A binder for the glucose-specific EIIA component of the PTS system from Anaerobiospirillum thomasii faces a chemically mixed site, where exposed hydrophobic side chains lie among carboxylates, amides and histidines. It has to cover the nonpolar surface without stripping water from polar groups and leaving them unpartnered. All structures and outcomes here are computed rather than measured, with each effect drawn from a comparison of predicted interfaces.

Target sequence: MGFFDKLFNKDKQETNSEITLYSPVTGKVVAAAEIPDPTFADNILGPCVGIKPSEGVVYAPCDGKIEQIFRTAHAVTVVSKEGPEILIHVGINTVDLKGEGFQALVEEGAEVTVGTPLIKFDISLIESKGFNTVVPVVICNPTDFGDIRFNGVGPVAAKDALGSIARK

Starting binder, a helical minibinder of 75 residues: QESEEEKYIKRMAAKFKKVFRAQKRGPRFFRRFYKKMEKIMSKNDPKAPEKVKQLFLMFLDLYDIRDEKLLKEFQ

Modelled complex:
């Protein structure tokens, strides 16, 4: 086992250096600074983007496991099989709706794959109650990884690539 | 001697611990939350008290905790 075996193993390892994050909603990506909540806008919980939804379903952004579905079903955390821990929060201050307009489609501990439906939400109802429907998508453990990049603002379909997370 | 910032952060940490016990949440989410608070405190950041406040308020929001005494202490 000589020089070529080491070279080939090194090249093979380098080709698996990125983790793809998929969009959990269909809509329009906005920068974190546009989210009307300092906790998200200032990256206090971690690097994030917002997605202004055009469709009322949250899908799993990765293959992994549902860590938590919050009691009012307005937020969910997913732990990727590849390591990233993702918070998806539907709307701003929407916990105040007490679950009105939200329906969990999975249970805590469920195994999921990219595109598994997680939450159904009623955009029209939520907005009629005076709430912003922007969906922050947060990487909660950024120090476990290298560079984290979001693909940029503009239209996105659910299950399309949203960004990439470099391994250390 | 402790700075006023350190005293504030210790009071906030005690409140987090109390709320966490009451909510019976899994240790993974609490540890992530607590790690972020510790990271804010370990940086020489003049905005650390405000960032800790925002993190705690987000925790209360996510778990639908409406304890008026706790909310009043952060206003």
């Amino acid at each position: 086992m000589g020089f070529f075996d080491k070279l080939f193993n090194k090249d093979k390892q380098e080709t698996n250096s990125e983790i793809t994050l998929y969009s959990p909603v269909t809509g329009k990506v906005v920068a974190a600074a546009e989210i009307p909540d300092p906790t998200f806008a200032d990256n206090i919980l971690g690097p994030c983007v917002g997605i202004k939804p055009s469709e009322g379903v949250v899908y799993a952004p990765c293959d992994g496991k549902i860590e938590q579905i919050f009691r009012t079903a307005h937020a969910v955390t997913v732990v990727s099989k590849e390591g990233p821990e993702i918070l998806i929060h539907v709307g701003i201050n929407t916990v105040d709706l007490k679950g009105e307009g939200f329906q969990a489609l999975v249970e805590e501990g469920a195994e999921v794959t990219v595109g598994t439906p997680l939450i159904k939400f009623d955009i029209s109802l939520i907005e009629s109650k005076g709430f912003n429907t922007v969906v922050p998508v947060v990487i909660c453990n950024p120090t476990d990884f290298g560079d984290i990049r979001f693909n940029g603002v503009g239209p996105v379909a659910a299950k399309d690539a949203l960004g990439s997370i470099a391994r250390k | 001697q402790e700075s006023e910032e350190e005293k504030y952060i210790k009071r906030m940490a005690a409140k987090f611990k109390k709320v966490f016990r009451a909510q019976k949440r899994g240790p993974r989410f609490f540890r992530r939350f607590y790690k972020k608070m510790e990271k804010i405190m370990s940086k020489n950041d003049p905005k650390a008290p405000e960032k800790v406040k925002q993190l705690f308020l987000m925790f209360l929001d996510l778990y639908d905790i409406r304890d008026e005494k706790l909310l009043k202490e952060f206003q």

The starting design has no reliable predicted placement on the target. Each trial modifies the best design so far and is judged against it. Changes always refer to binder residues.

In trial 1, D61Y/L62R decreases binding, according to the structural model. The pair replaces an acid with an aromatic ring and a leucine with a cation at adjacent positions in helix 3. Neither design docks convincingly, so no contact explains the difference.

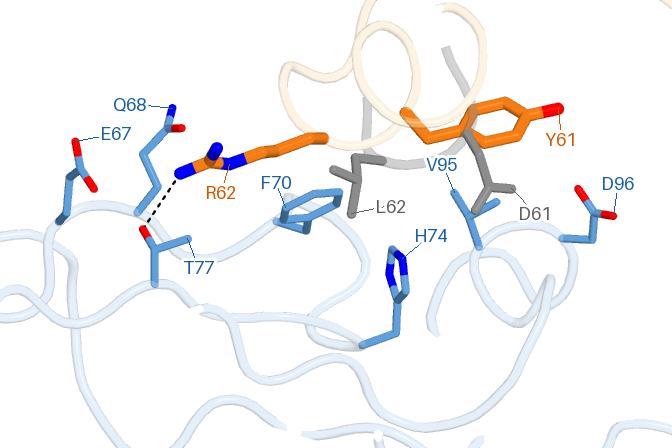
D61Y/L62R near target Q68, F70, H74 and V95, with old side chains in gray, new ones in orange and target residues in blue. Here and below, any dashes link polar atoms that lie close in one sampled model; the description keeps to bonds found in a majority of the models.

Trial 2 introduces K36M/L62I, and the predicted verdict is weaker binding. Helix 2 loses a positive charge, while the side chain at 62 stays hydrophobic but branches closer to the backbone. The placement remains uncertain, and the start is kept.

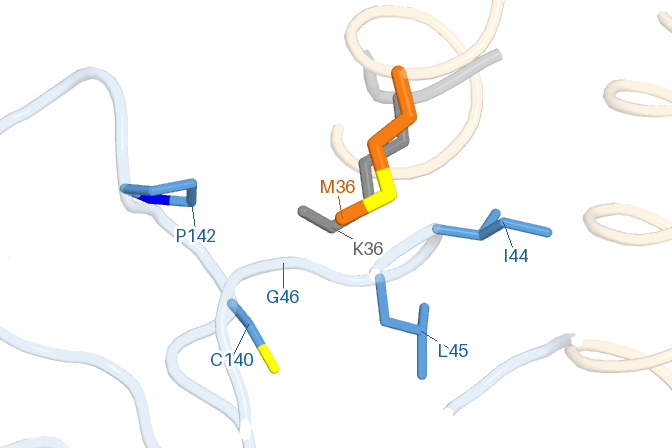
K36M with target I44, L45, C140 and P142.

With R32H/D61L in trial 3, binding is expected to weaken. A long cation in helix 2 becomes a compact imidazole, and the acid in helix 3 becomes nonpolar. Without a dependable pose, neither change can be singled out as the cause.

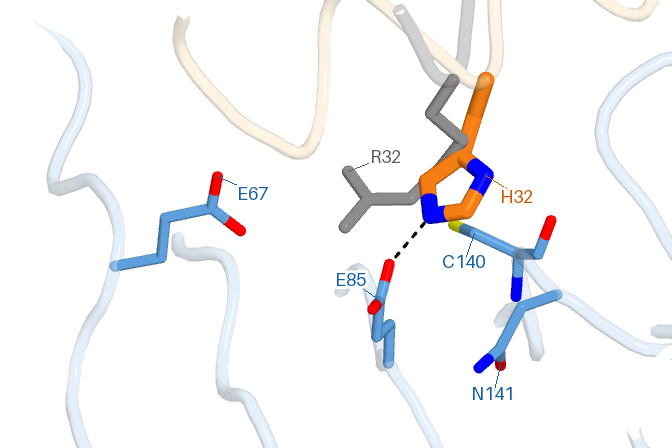
R32H with target E67, E85, C140 and N141.

Trial 4 modifies the binder through K51D/Y63R, and its computed affinity falls. Both changes lie in helix 3, one reversing a charge and the other exchanging an aromatic ring for a cation. Again there are no trustworthy contacts to interpret.

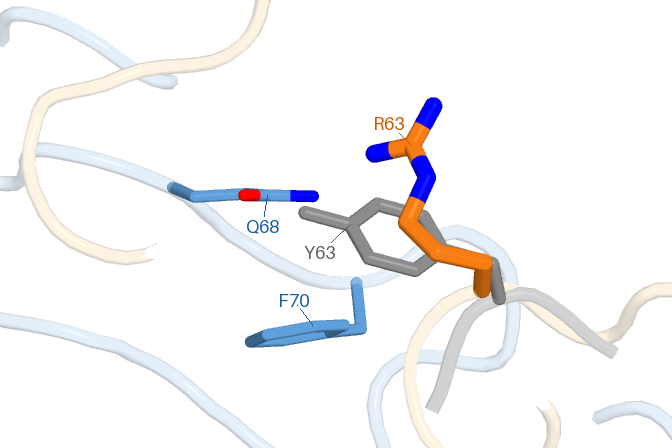
Y63R with target Q68 and F70.

For trial 5, the model indicates that F29G/K36N/L62G reduces binding. Glycine removes a large hydrophobic side chain from each of helices 2 and 3, and asparagine shortens and neutralizes position 36. Glycine also tends to destabilize helices, a possible cost that the unresolved pose cannot confirm.

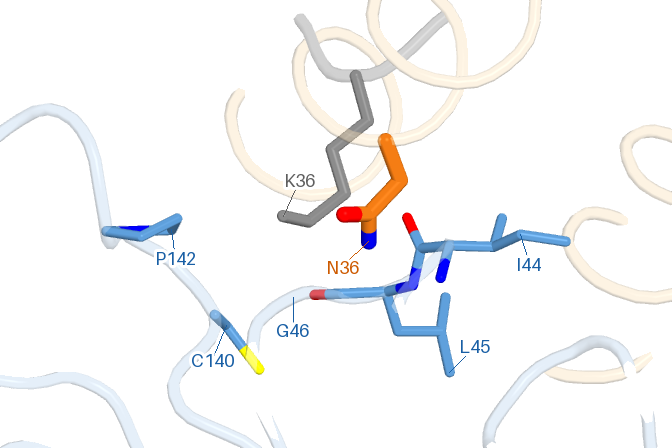
K36N with target I44, L45, C140 and P142.

When R28S/F29N/R32Y is introduced in trial 6, the prediction is impaired binding. Helix 2 gives up two arginines and a phenylalanine for neutral, hydrogen-bonding side chains. Less positive charge could suit an acidic surface poorly, but the model settles on no arrangement that would test this.

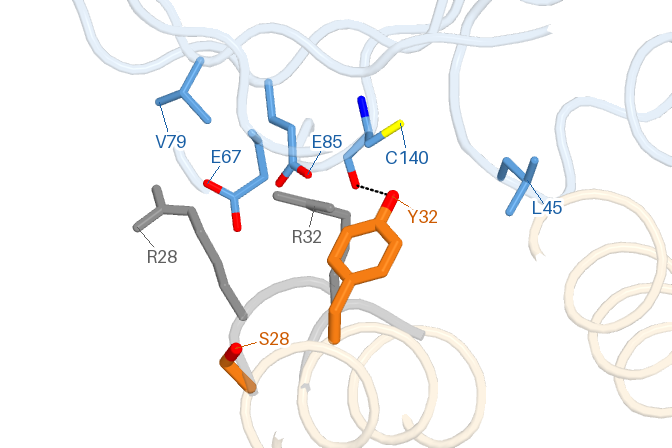
R28S/R32Y with target L45, E67, V79, E85 and C140.

In trial 7, D64W/R66M is expected to leave binding about the same. Both positions lie in the loop after helix 3. Contacts can now be assigned: W64 rests against target V95 and K98, whereas M66 finds no lasting partner. The ring's packing brings no clear net benefit, and the start remains the best design so far.

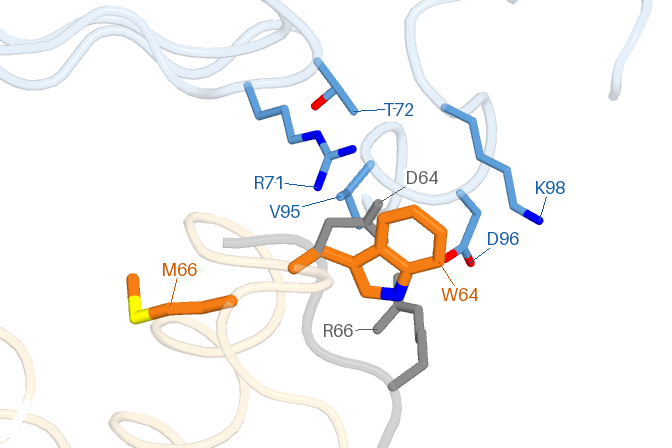
D64W/R66M with target R71, T72, V95, D96 and K98.

Trial 8 applies R28L/R32N/Y63R, and modelled affinity drops. The same two arginines leave helix 2, this time for a leucine and an amide, and helix 3 again loses its tyrosine. No credible interface forms to show which loss matters.

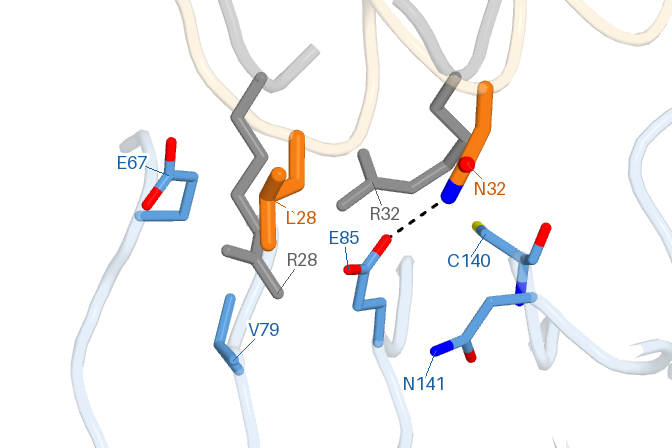
R28L/R32N with target E67, V79, E85, C140 and N141.

According to the model, R28N/L55M/L62F in trial 9 lowers binding. Helix 2 loses a charge, and two leucines in helix 3 give way to a flexible methionine and a bulkier ring. The binder still has no defined position, so the result lacks a structural explanation.

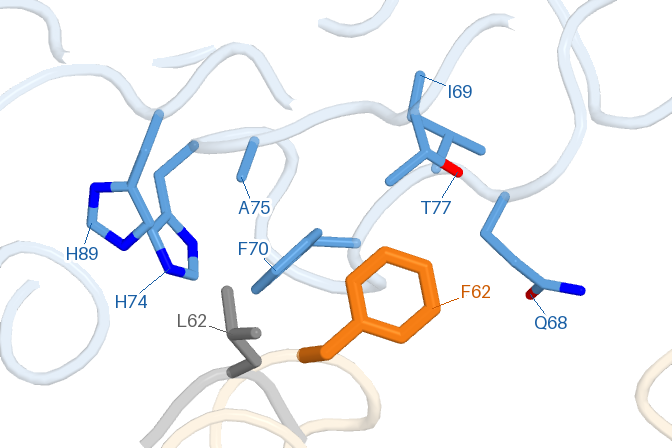
L62F with target Q68, F70, H74, A75 and H89.

For F29I/R32H in trial 10, the computed verdict is improved binding. The binder now adopts a defined pose, with both changed residues of helix 2 at the interface. I29 packs against target C140. H32 hydrogen bonds to target E85 and the backbone of C140, and lies against C140 and N141. An imidazole plausibly suits this spot because it combines a flat packing face with short-reach hydrogen bonding. R32H also appears in trial 3, where the outcome is unfavorable, so its value seems to depend on the accompanying change. Both changes are carried forward.

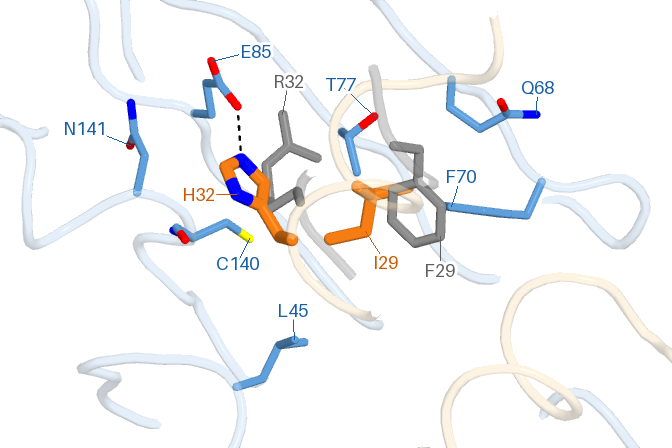
F29I/R32H with target L45, F70, E85, C140 and N141.

If K36E/L62I is introduced, as in trial 11, binding is predicted to weaken sharply. Beforehand, K36 in helix 2 lies against target L45, and L62 in helix 3 against target F70 and L87. Afterward, the defined pose is gone. A new carboxylate may be unwelcome on this acidic target, and isoleucine may fit the hydrophobic patch less well than leucine, but the trial does not separate the two.

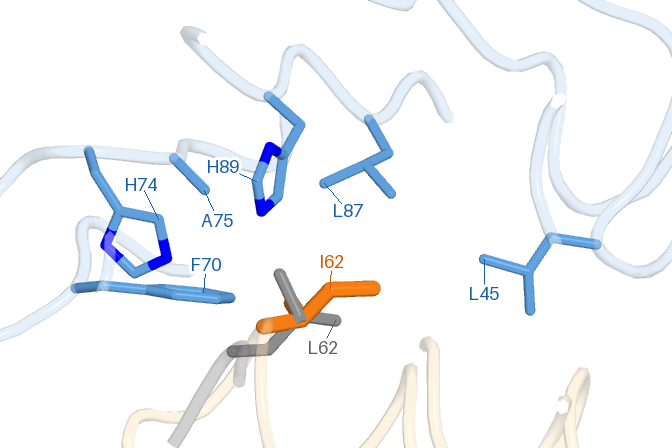
L62I with target L45, F70, H74, L87 and H89.

Trial 12 alters the binder through H32Y/M58T, and its predicted affinity falls steeply. The pair removes the histidine bonded to target E85 and C140, along with the helix 3 methionine that covers target T39 and F40. The variant no longer docks reliably. Tyrosine may be too long to reproduce the histidine's bonds, and threonine too short and polar to replace the methionine.

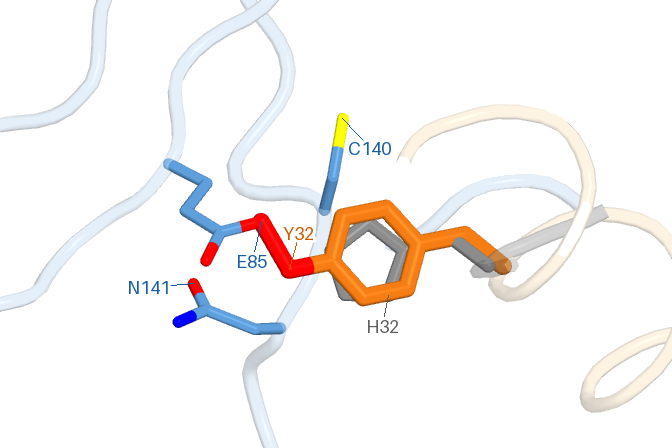
H32Y with target E85, C140 and N141.

In trial 13, the model finds that I29L/L62I greatly decreases binding. These swaps between isomers preserve size and hydrophobicity, yet the pose that holds I29 against target C140 and L62 against target F70 and L87 is lost. Side-chain shape therefore appears to matter. L62I is shared with trials 2 and 11, which makes it a suspect, although it is never tested alone.

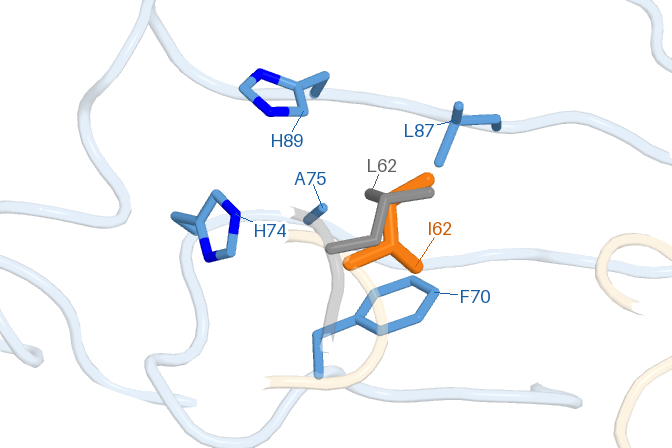
L62I, with the variant overlaid on the earlier design's pose, near target F70, H74, L87 and H89.

With F33I/Q54S in trial 14, the predicted result is stronger binding. In helix 2, F33 packs against target L45, which I33 only grazes. In helix 3, S54 gives up the glutamine's packing on target P38 and I44 but keeps the hydrogen bond from its own backbone to T39. Elsewhere, binder I29 gains contact with target L45 and binder Y63 bonds to target Q68, while binder L62 loses contact with L87. The smaller side chains may let the helices settle differently, since the new contacts arise at other positions. Both changes are kept.

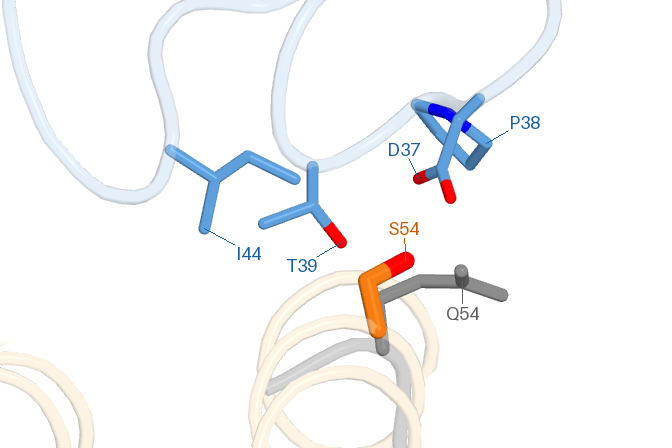
Q54S with target D37, P38, T39 and I44.

When H32R/M58V enters the binder in trial 15, binding is expected to decline. R32 forms salt bridges with target E85 and D144 and still packs on C140 and N141, but it lacks the histidine's bond to the C140 backbone. V58 touches target T39 without reaching F40. In the loop, binder R66 gains a hydrogen bond to the backbone of target V95, and binder D64 loses contact with target T72. The added salt bridges apparently do not repay the losses, and the trial 14 design stands.

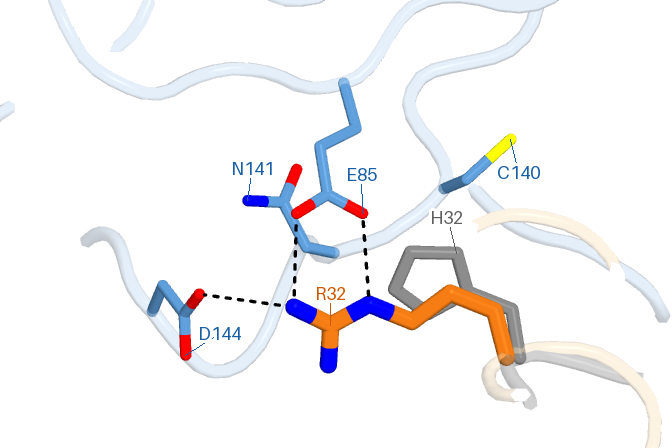
H32R with target E85, C140, N141 and D144.

Trial 16 changes the binder by P27L/K36H, and its computed affinity decreases. P27, in the loop before helix 2, sits against target Q68, whereas L27 merely brushes E67. H36 retains the lysine's packing on target L45 and adds contact with P142 and a hydrogen bond to the L45 backbone. The backbone of binder G26 also bonds to Q68. These gains make the result hard to explain from contacts, though losing the proline's packing or the lysine's charge may contribute. Neither change is kept.

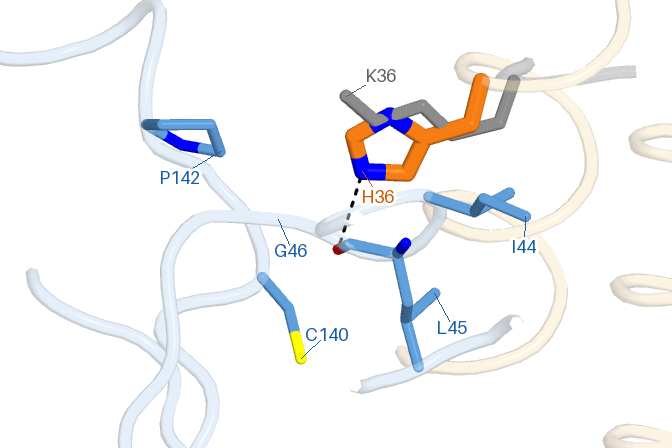
K36H with target I44, L45, C140 and P142.

According to the structural model, P27S/D64G in trial 17 increases binding. S27 replaces the proline's packing on target Q68 with a hydrogen bond, a natural match between a hydroxyl and an amide. G64 gives up the aspartate's salt bridge to target R71 and its packing on T72 and V95, keeping only marginal contact with R71 and V95. Meanwhile, binder R66 comes to rest on V95 and no longer sits close to the like charge of target K98. Glycine may allow this loop to relax, but its share cannot be separated from the serine's. Both are carried forward.

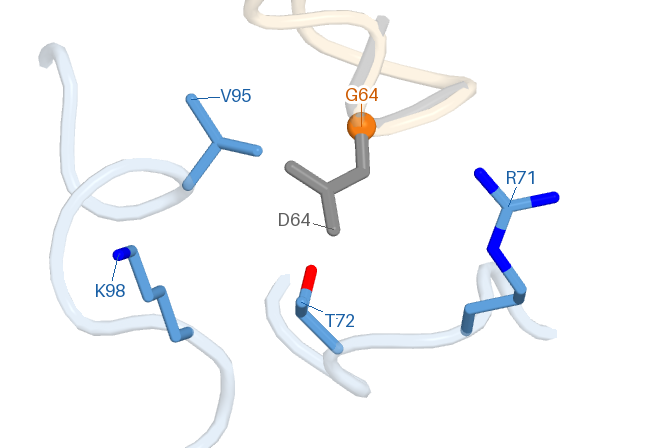
D64G with target R71, T72, V95 and K98.

For G26D/K36R/F74L in trial 18, the predicted verdict is improvement. R36 trades the lysine's packing on target L45 for a hydrogen bond to the backbone of I44, a role suited to its long reach and guanidinium donors. In the loop, G26 only skims target E67 and D26 has no persistent partner, but neighboring binder R25 gains a salt bridge with target E108. Binder position 74, in helix 4, makes no stable target contact before or after. The new polar links may account for the gain, and all three changes are retained.

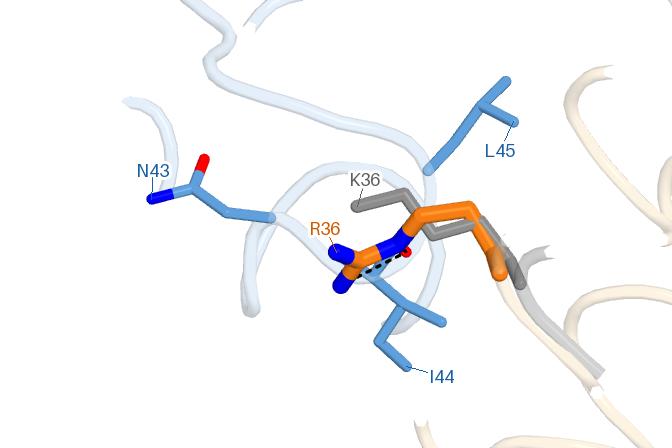
K36R with target N43, I44 and L45.

The trial 18 design is the best overall. It carries G26D/P27S/F29I/R32H/F33I/K36R/Q54S/D64G/F74L, has a confidently modelled interface, and is predicted to bind far better than the start.

Final binder: QESEEEKYIKRMAAKFKKVFRAQKRDSRIFRHIYKRMEKIMSKNDPKAPEKVKSLFLMFLDLYGIRDEKLLKELQ

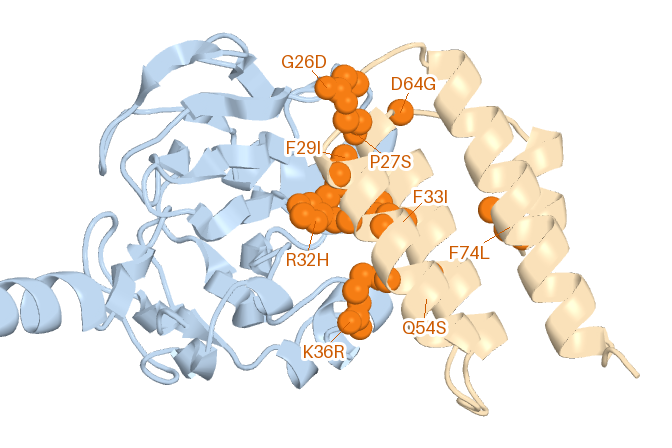
The whole final complex, with the target in pale blue, the binder in pale orange and side chains that differ from the start as orange spheres.

For this target, the predictions favor a well-fitted hydrophobic center. Binder I29 covers target L45 and F70, L55 covers I44 and L45, and the flexible M58 reaches T39 and F40. Binder L62 and Y63 also meet F70, and K51 lies against I44. Smaller side chains at binder positions 33 and 54 are favored as a pair.

Around that center, the predictions favor polar groups matched to specific partners. Binder H32 bonds to target E85 and the C140 backbone, S27 and Y63 to Q68, R36 to the I44 backbone, and D61 to H74 and H89. Binder arginines 25, 28 and 66 pair with target E108, E85 and D96, respectively, and glycine at 64 accompanies a better-placed loop.

The predictions argue against replacing binder L62, even with isoleucine, against shortening M58, and against exchanging H32 for a larger residue. Variants that remove R28, D61 or Y63, or place an acid at 36, also fare worse. Each of these cautions rests on combined changes, so it identifies a risk without isolating a cause.